# Editing a nanobody against a Marinococcus cupin

The target is a cupin type-2 domain-containing protein from Marinococcus, or possibly one domain of it.

Target sequence: MKIQSLTQLAPFSGDRMAKEIVFKKNNCKAVVFNFSPGQSLPLHDHPFTQTFALVASGEGLCYTEDENFPIKEGDLIQCGPAEKIGFENNSSSNLSVYVTLVYIEEN

Starting nanobody: QVQLVESGGGLVQAGGSLRLSCAASGISVGFYTMAWYRQDPGKQRALVARIVGTNPPKYDDSVKGRFTISRDNAKNTVHLQMNSLKPEDTAVYYCNAKDGRSKEDYWGQGTQVTVSS

Here is the predicted structure of the unmutated complex.
């Protein structure tokens, strides 16, 4: 059993959004993305991976190729392996997104 | 109340430039899919340009290289810089805001652009 606190993980960075692996075991990885105002994670996908995200604090934007989706603390996001998503902190405060990645074997 | 108010249209000679502005109230333009559409007489509205997140803006093929969409979150405005205007660019231009979650769709009243030869 392992316990981690989001308040004690990766500090917010001035240059680039901060990324920290919180847990890694078997086919699962948990990651925290921390965005200072104006920081973003460009459109991307995760091949062979189911993605579950929680907006842990703050507000901002989740976006696809064609649409913007406003997000805020408490929002849950799910996307499949071929789905491309991006994140942007277009607010004036810090945004923190907790993400679980589950590798799905292609057999 | 959400309002989108376009301005900057008018009559211009072919080869000239216009800058359209869309002032938004009741929403923050940074959270919405912001776009410009045009409408020709007797036709449906057609996409001209769109901004999504930090993606490169999307443009209709007929305006690529001549038109530039931009967004100013601080002023809560969206702009369409229209350069090298052609008579075929003559239309009513509409600002559009769409919320990807609710699918709510907001439109301005439109601004006329007329390009003479």
């Amino acid at each position: 059993m392992k316990i981690q606190s989001l308040t004690q993980l990766a500090p917010f960075s001035g240059d680039r959004m901060a990324k920290e692996i919180v847990f890694k075991k078997n086919n699962c990885k948990a990651v925290v993305f921390n965005f200072s105002p104006g920081q973003s994670l460009p459109l991307h996908d995760h091949p062979f991976t189911q993605t579950f995200a929680l907006v842990a604090s703050g507000e901002g934007l989740c976006y696809t190729e064609d649409e913007n989706f406003p997000i805020k603390e408490g929002d849950l996001i799910q996307c499949g392996p071929a789905e491309k998503i991006g994140f942007e902190n277009n607010s004036s405060s810090n945004l923190s997104v907790y993400v679980t990645l589950v590798y799905i074997e292609e057999n | 109340q959400v309002q989108l108010v376009e301005s900057g249209g008018g009559l211009v000679q072919a080869g000239g430039s216009l800058r359209l502005s869309c002032a938004a109230s009741g929403i923050s333009v940074g959270f919405y899919t912001m776009a410009w559409y045009r409408q020709d007489p007797g036709k449906q509205r057609a996409l001209v340009a769109r901004i999504v997140g930090t993606n490169p803006p999307k443009y209709d093929d007929s305006v690529k290289g001549r038109f530039t969409i931009s967004r100013d979150n601080a002023k809560n405005t969206v702009h369409l810089q229209m350069n090298s205007l052609k008579p075929e660019d003559t239309a009513v231009y509409y600002c559009n805001a769409k919320d990807g979650r609710s699918k709510e769709d907001y439109w301005g009243q439109g601004t006329q652009v007329t390009v003479s030869s």

The site is a largely acidic patch of strands and loops, centred on target residues Y63 to P70 and extending to E88 and N90. All three nanobody binding loops, CDR1 to CDR3, reach it. Numbering is sequential along each chain, with no antibody scheme.

All structures and outcomes here are computed, and none is backed by a binding measurement. Each variant is compared with the reference, the best design so far.

## 1. F31R, N55F and D99S

What happens when F31R, N55F and D99S alter all three loops?

Prediction: Affinity is expected to drop sharply. In the reference, binder F31 rests on target G60, P70 and N90, binder N55 hydrogen-bonds to the backbone of target T64 and E65, and binder D99 only grazes the surface. Losing the ring or the amide may matter, but the variant cannot be placed reliably.

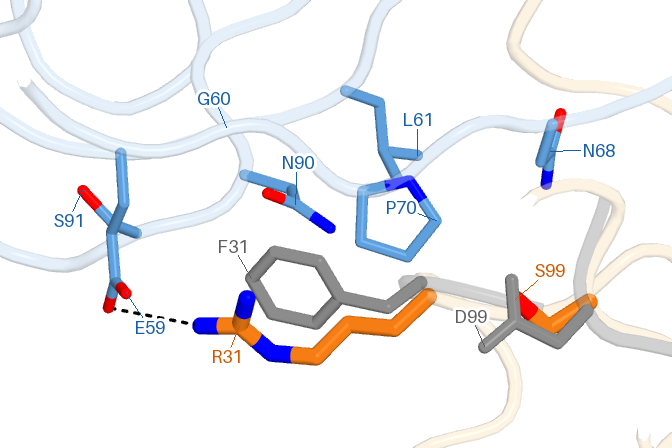
F31R and D99S near target G60, N68, P70 and N90, with old side chains gray, new ones orange and target residues blue. Only one of the repeated predictions is pictured each time, with dashes for its possible hydrogen bonds; the description keeps to bonds found in a majority of the models.

## 2. F31W and Y32F

How do the aromatic swaps F31W and Y32F in CDR1 fare?

Prediction: The pair is expected to enhance affinity, and it joins the reference. Binder W31 keeps the old ring's contacts and adds target E59 and S91, while binder F32 retains the backbone hydrogen bond to target N68. The broader indole plausibly covers more surface, though neither edit is tested alone.

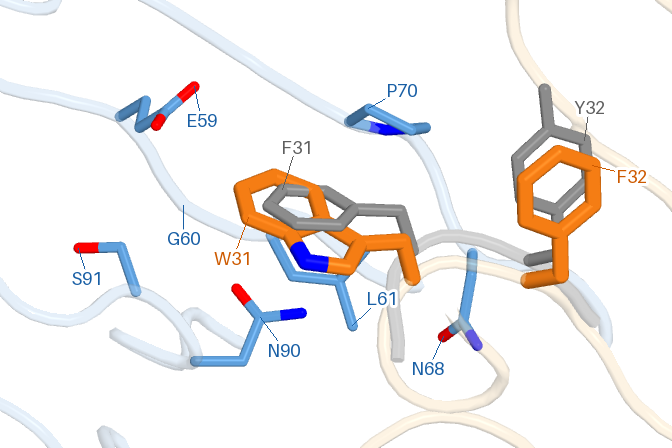
F31W and Y32F beside target E59, G60, N68, P70 and N90.

## 3. T33Q and R101I

What follows from T33Q in CDR1 with R101I in CDR3?

Prediction: The complex is predicted to be strongly destabilized. Binder T33 normally hydrogen-bonds to the backbone of target N68, and binder R101 bonds to the backbone of target P70 and forms a salt bridge with D75. Isoleucine's side chain can do neither, and glutamine may be too long, though the new arrangement is uncertain.

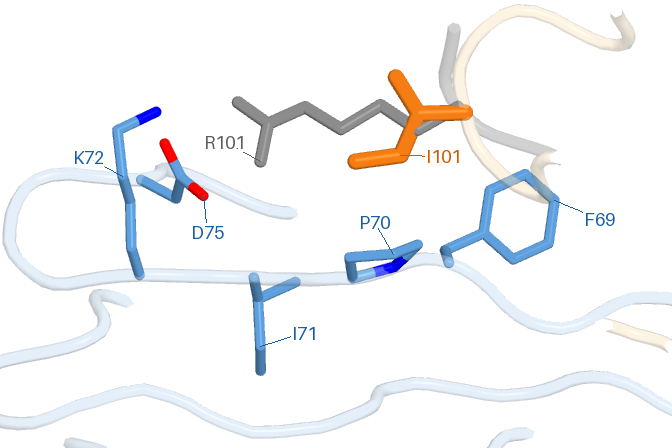
R101I laid onto the earlier design's pose, near target P70, K72 and D75.

## 4. W31F and G100Y

What if W31F restores the original CDR1 ring while G100Y adds one to CDR3?

Prediction: Modelled affinity falls steeply, and no dependable pose emerges. Binder G100 pairs backbone to backbone with target N68, a close approach that tyrosine might obstruct. Giving up binder W31's wider reach may also contribute.

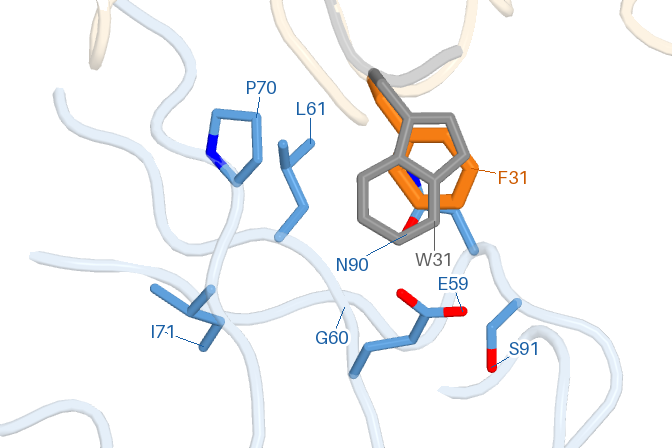
W31F overlaid on the earlier design's pose, by target E59, P70 and N90.

## 5. T33S and N55R

How does the complex respond to T33S in CDR1 and N55R in CDR2?

Prediction: These edits are expected to reduce affinity greatly. Binder N55 lies against target L43 and Y63 and bonds to the T64 backbone, where arginine may fit poorly. Serine keeps binder T33's hydroxyl but loses its methyl. Without a trustworthy structure, the cause stays open.

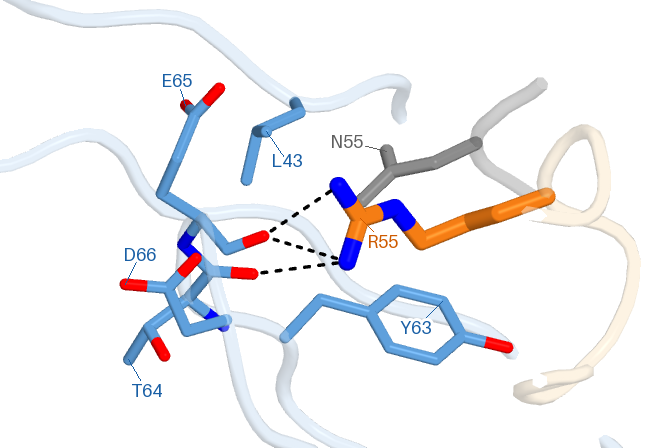
N55R beside target L43, Y63 and T64.

## 6. D99H

What does D99H in CDR3 do alone?

Prediction: Computed affinity rises, and H99 is carried forward. Both side chains lean on target P70, so the contacts do not explain the gain. Removing a negative charge near an acidic surface may ease repulsion.

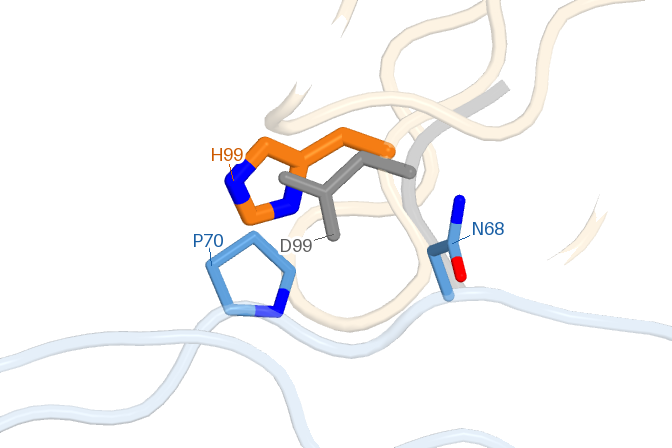
D99H next to target N68 and P70.

## 7. G30I

What is the effect of G30I in CDR1?

Prediction: It is predicted to destabilize the complex severely. The backbone hydrogen bond to target N90 survives, but neighbouring binder W31 loses touch with target S91. A branched residue may restrict the loop, although this small contact change hardly explains so large a loss.

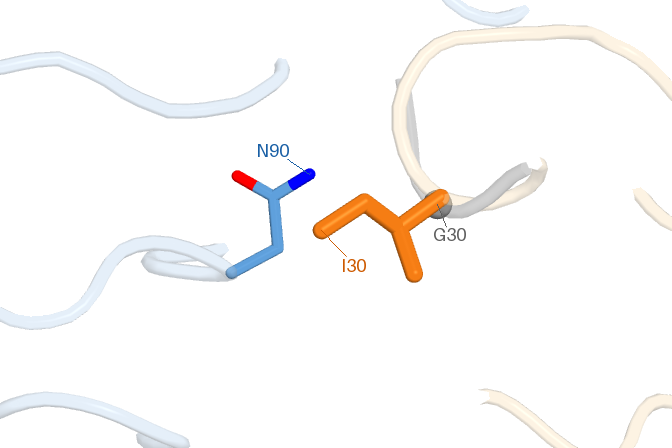
G30I beside target N90.

## 8. V52I and R101Y

Where does V52I in CDR2 lead when paired with R101Y in CDR3?

Prediction: Expected affinity drops far below the reference, with no reliable pose. Binder V52 nestles against target Y63 and E65 to E67, where extra bulk may crowd it. Tyrosine also lacks the charge that binder R101 offers target D75.

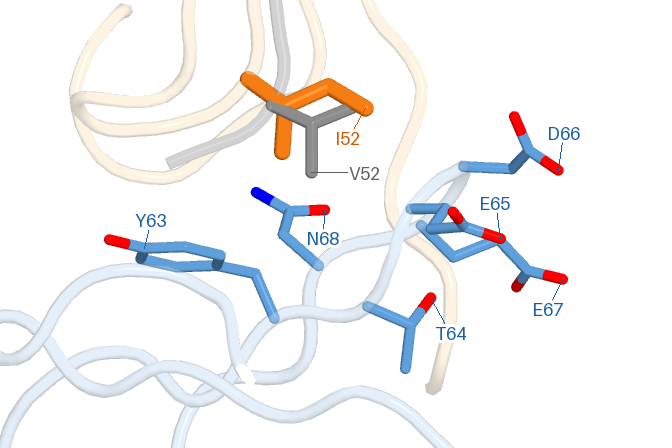
V52I against target Y63 and E65 to E67.

## 9. T33I and T54E

What comes of replacing two threonines, through T33I in CDR1 and T54E in CDR2?

Prediction: A large loss of affinity is expected, and the bound geometry is unclear. Isoleucine removes the hydroxyl that bonds to the target N68 backbone. Binder T54 hydrogen-bonds to target Y63 and touches E88, which could repel a glutamate.

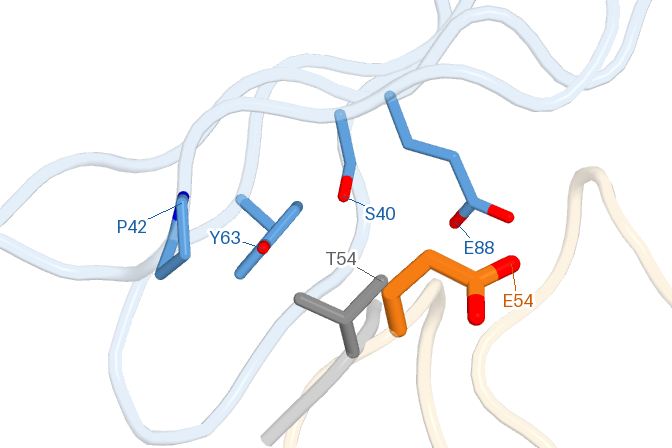
T54E placed on the earlier design's pose, near target S40, P42, Y63 and E88.

## 10. V52L

How much does V52L in CDR2 matter by itself?

Prediction: Modelled affinity falls heavily. Leucine still touches target E65 to E67 but leaves Y63. Binder N55 and G100 lose their hydrogen bonds to target T64 and N68, despite new contacts from binder R50 and T54. The longer side chain seems to shift the fit across several positions.

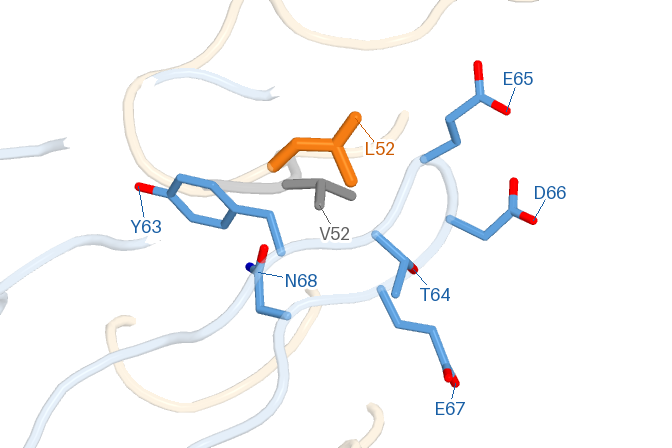
V52L alongside target Y63 to N68.

## 11. T54I and K98R

What changes with T54I in CDR2 and K98R in CDR3?

Prediction: Computed affinity is about unchanged, so the reference stays. Binder I54 trades the hydrogen bond to target Y63 for packing against S40, P42 and Y63, still touching E88. Binder R98 gains a salt bridge to target E67. Gains and costs may cancel.

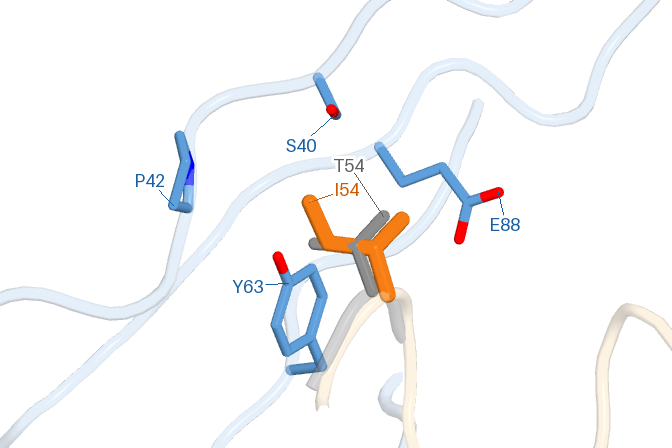
T54I among target S40, P42, Y63 and E88.

## 12. G30R, G53L and K103R

How do G30R, G53L and K103R, one in each loop, act together?

Prediction: They are expected to reduce affinity drastically, and no convincing complex results. Binder G30 and G53 make backbone hydrogen bonds to target N90 and N68, which bulky replacements could disturb. Arginine preserves the charge that binder K103 presents to target E67.

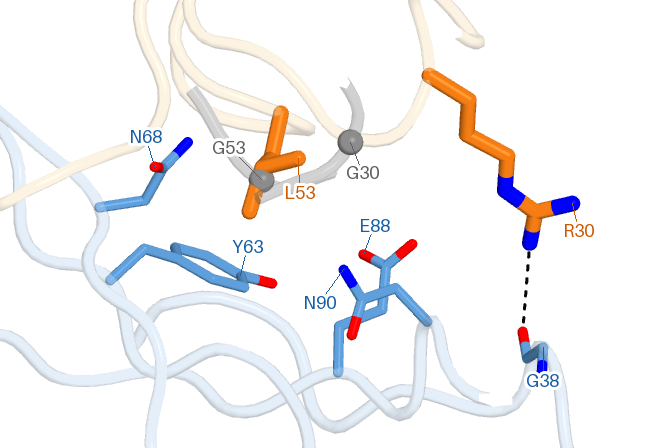
G53L and G30R near target Y63, N68, E88 and N90.

## 13. V52H, N55V and R101Y

What about V52H and N55V in CDR2, plus R101Y in CDR3?

Prediction: The trio is predicted to destabilize the complex greatly. It enlarges binder V52 beside target Y63 and removes the groups that bond to target T64, P70 and D75. Any of these could matter, since the variant's placement is unresolved.

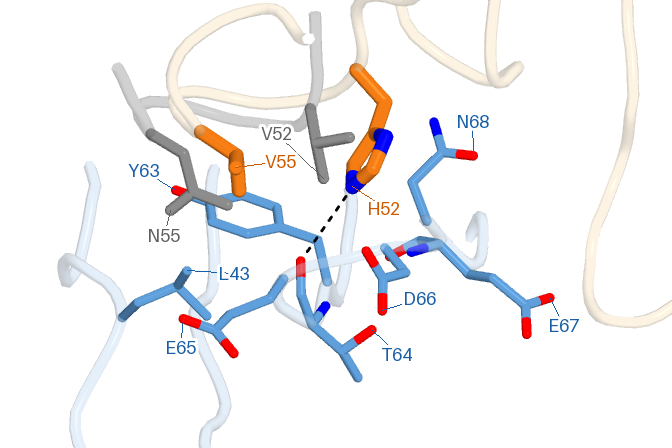
V52H and N55V by target L43 and Y63 to N68.

## 14. R50E, G53S and T54L

What results from R50E, G53S and T54L, all in CDR2?

Prediction: Modelled affinity plunges. Binder E50 loses the salt bridge to target D66, and binder L54 cannot keep threonine's hydrogen bond to target Y63. Binder S53 gains contact with target Y63 and a hydrogen bond to E88, while binder V52 and N55 lose some packing. Charge reversal is a likely cause, but it is not isolated.

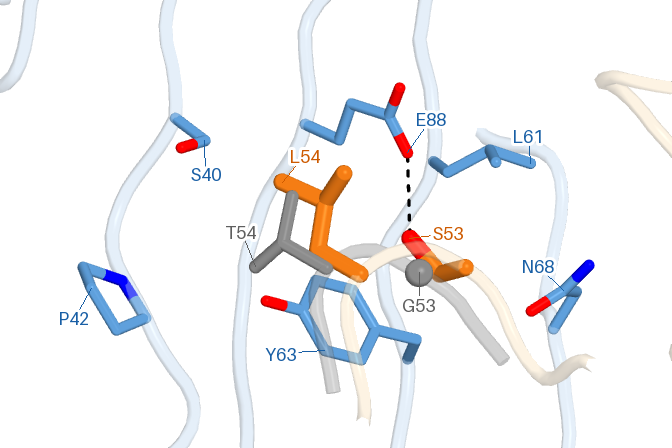
G53S and T54L near target Y63, N68 and E88.

## 15. F32N, T33N and K103N

How does the site take F32N and T33N in CDR1 with K103N in CDR3?

Prediction: Much weaker binding is expected, without a well-defined pose. Binder F32 and T33 both hydrogen-bond to target N68, and replacing them may unsettle that stretch. Neutral asparagine also cannot keep binder K103's salt bridge to target E67.

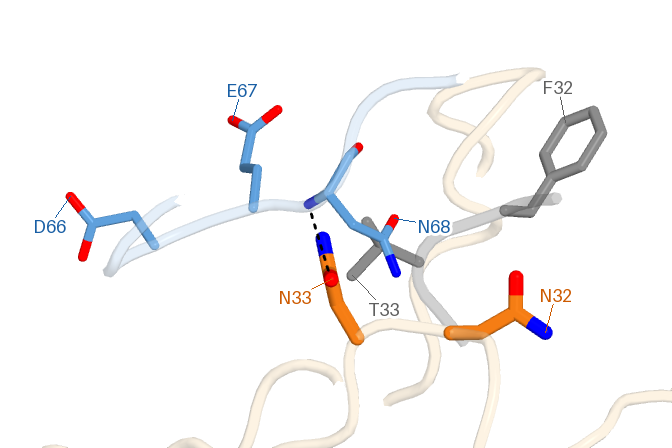
T33N and F32N beside target D66, E67 and N68.

## 16. G30I, G53S and T54I

What happens when G30I in CDR1 accompanies G53S and T54I in CDR2?

Prediction: The combination is predicted to stabilize the complex and becomes the reference. Binder S53 keeps its backbone bond to target N68, touches Y63 and hydrogen-bonds to E88. Binder I54 gives up a hydrogen bond but covers target S40, P42, Y63 and E88. Binder I30 still bonds to target N90, while binder W31 and N55 lose target S91 and L43, respectively.

Because G30I alone fares badly, the CDR2 pair may supply the gain, but no variant tests that pair separately.

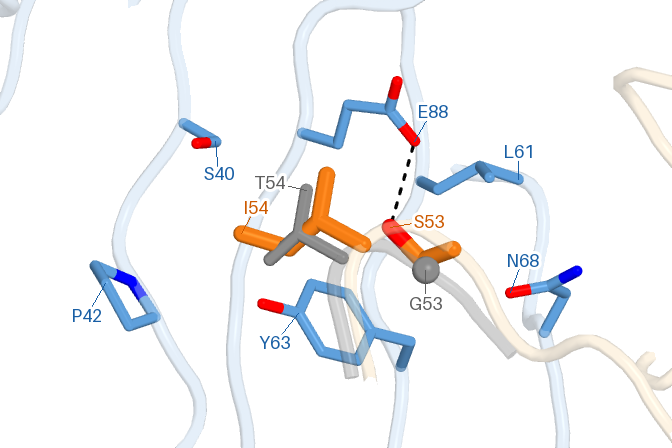
T54I and G53S against target S40, P42, Y63 and E88.

## What the predictions favor

The best design is variant 16, carrying G30I, F31W, Y32F, G53S, T54I and D99H. Its predicted affinity is far above that of the start, and its interface is modelled with confidence.

Final sequence: QVQLVESGGGLVQAGGSLRLSCAASGISVIWFTMAWYRQDPGKQRALVARIVSINPPKYDDSVKGRFTISRDNAKNTVHLQMNSLKPEDTAVYYCNAKHGRSKEDYWGQGTQVTVSS

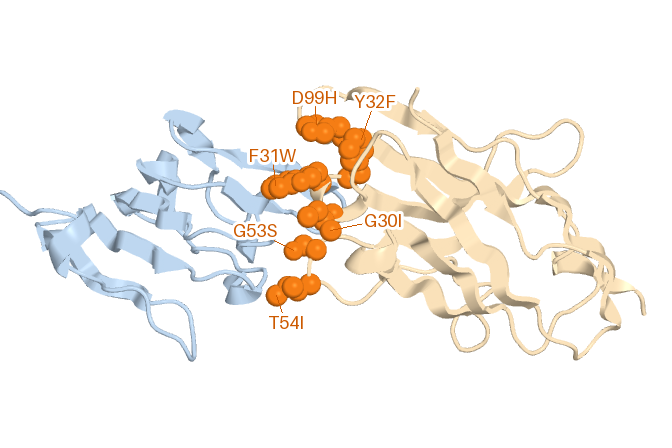
The whole final complex, with the target pale blue, the binder pale orange and side chains that differ from the start as orange spheres.

The predictions favor a binder that holds target N68 through the backbones of positions 32, 53 and 100 and the hydroxyl of T33. Around this core, they favor a broad aromatic at binder position 31, compact valine at 52, asparagine at 55 and histidine over aspartate at 99. A small hydrogen-bonding residue at 53 and isoleucine at 54 appear to suit the patch around target Y63 and E88 in combination. Binder R50 and K58 supply positive charge for target D66, as binder R101 does for target D75.

The predictions disfavor leucine at binder position 52 and G30I on its own. Less certainly, because the edits come in groups, they discourage acids at binder positions 50 and 54, bulk at 53 and 100, and replacing T33, N55 or R101.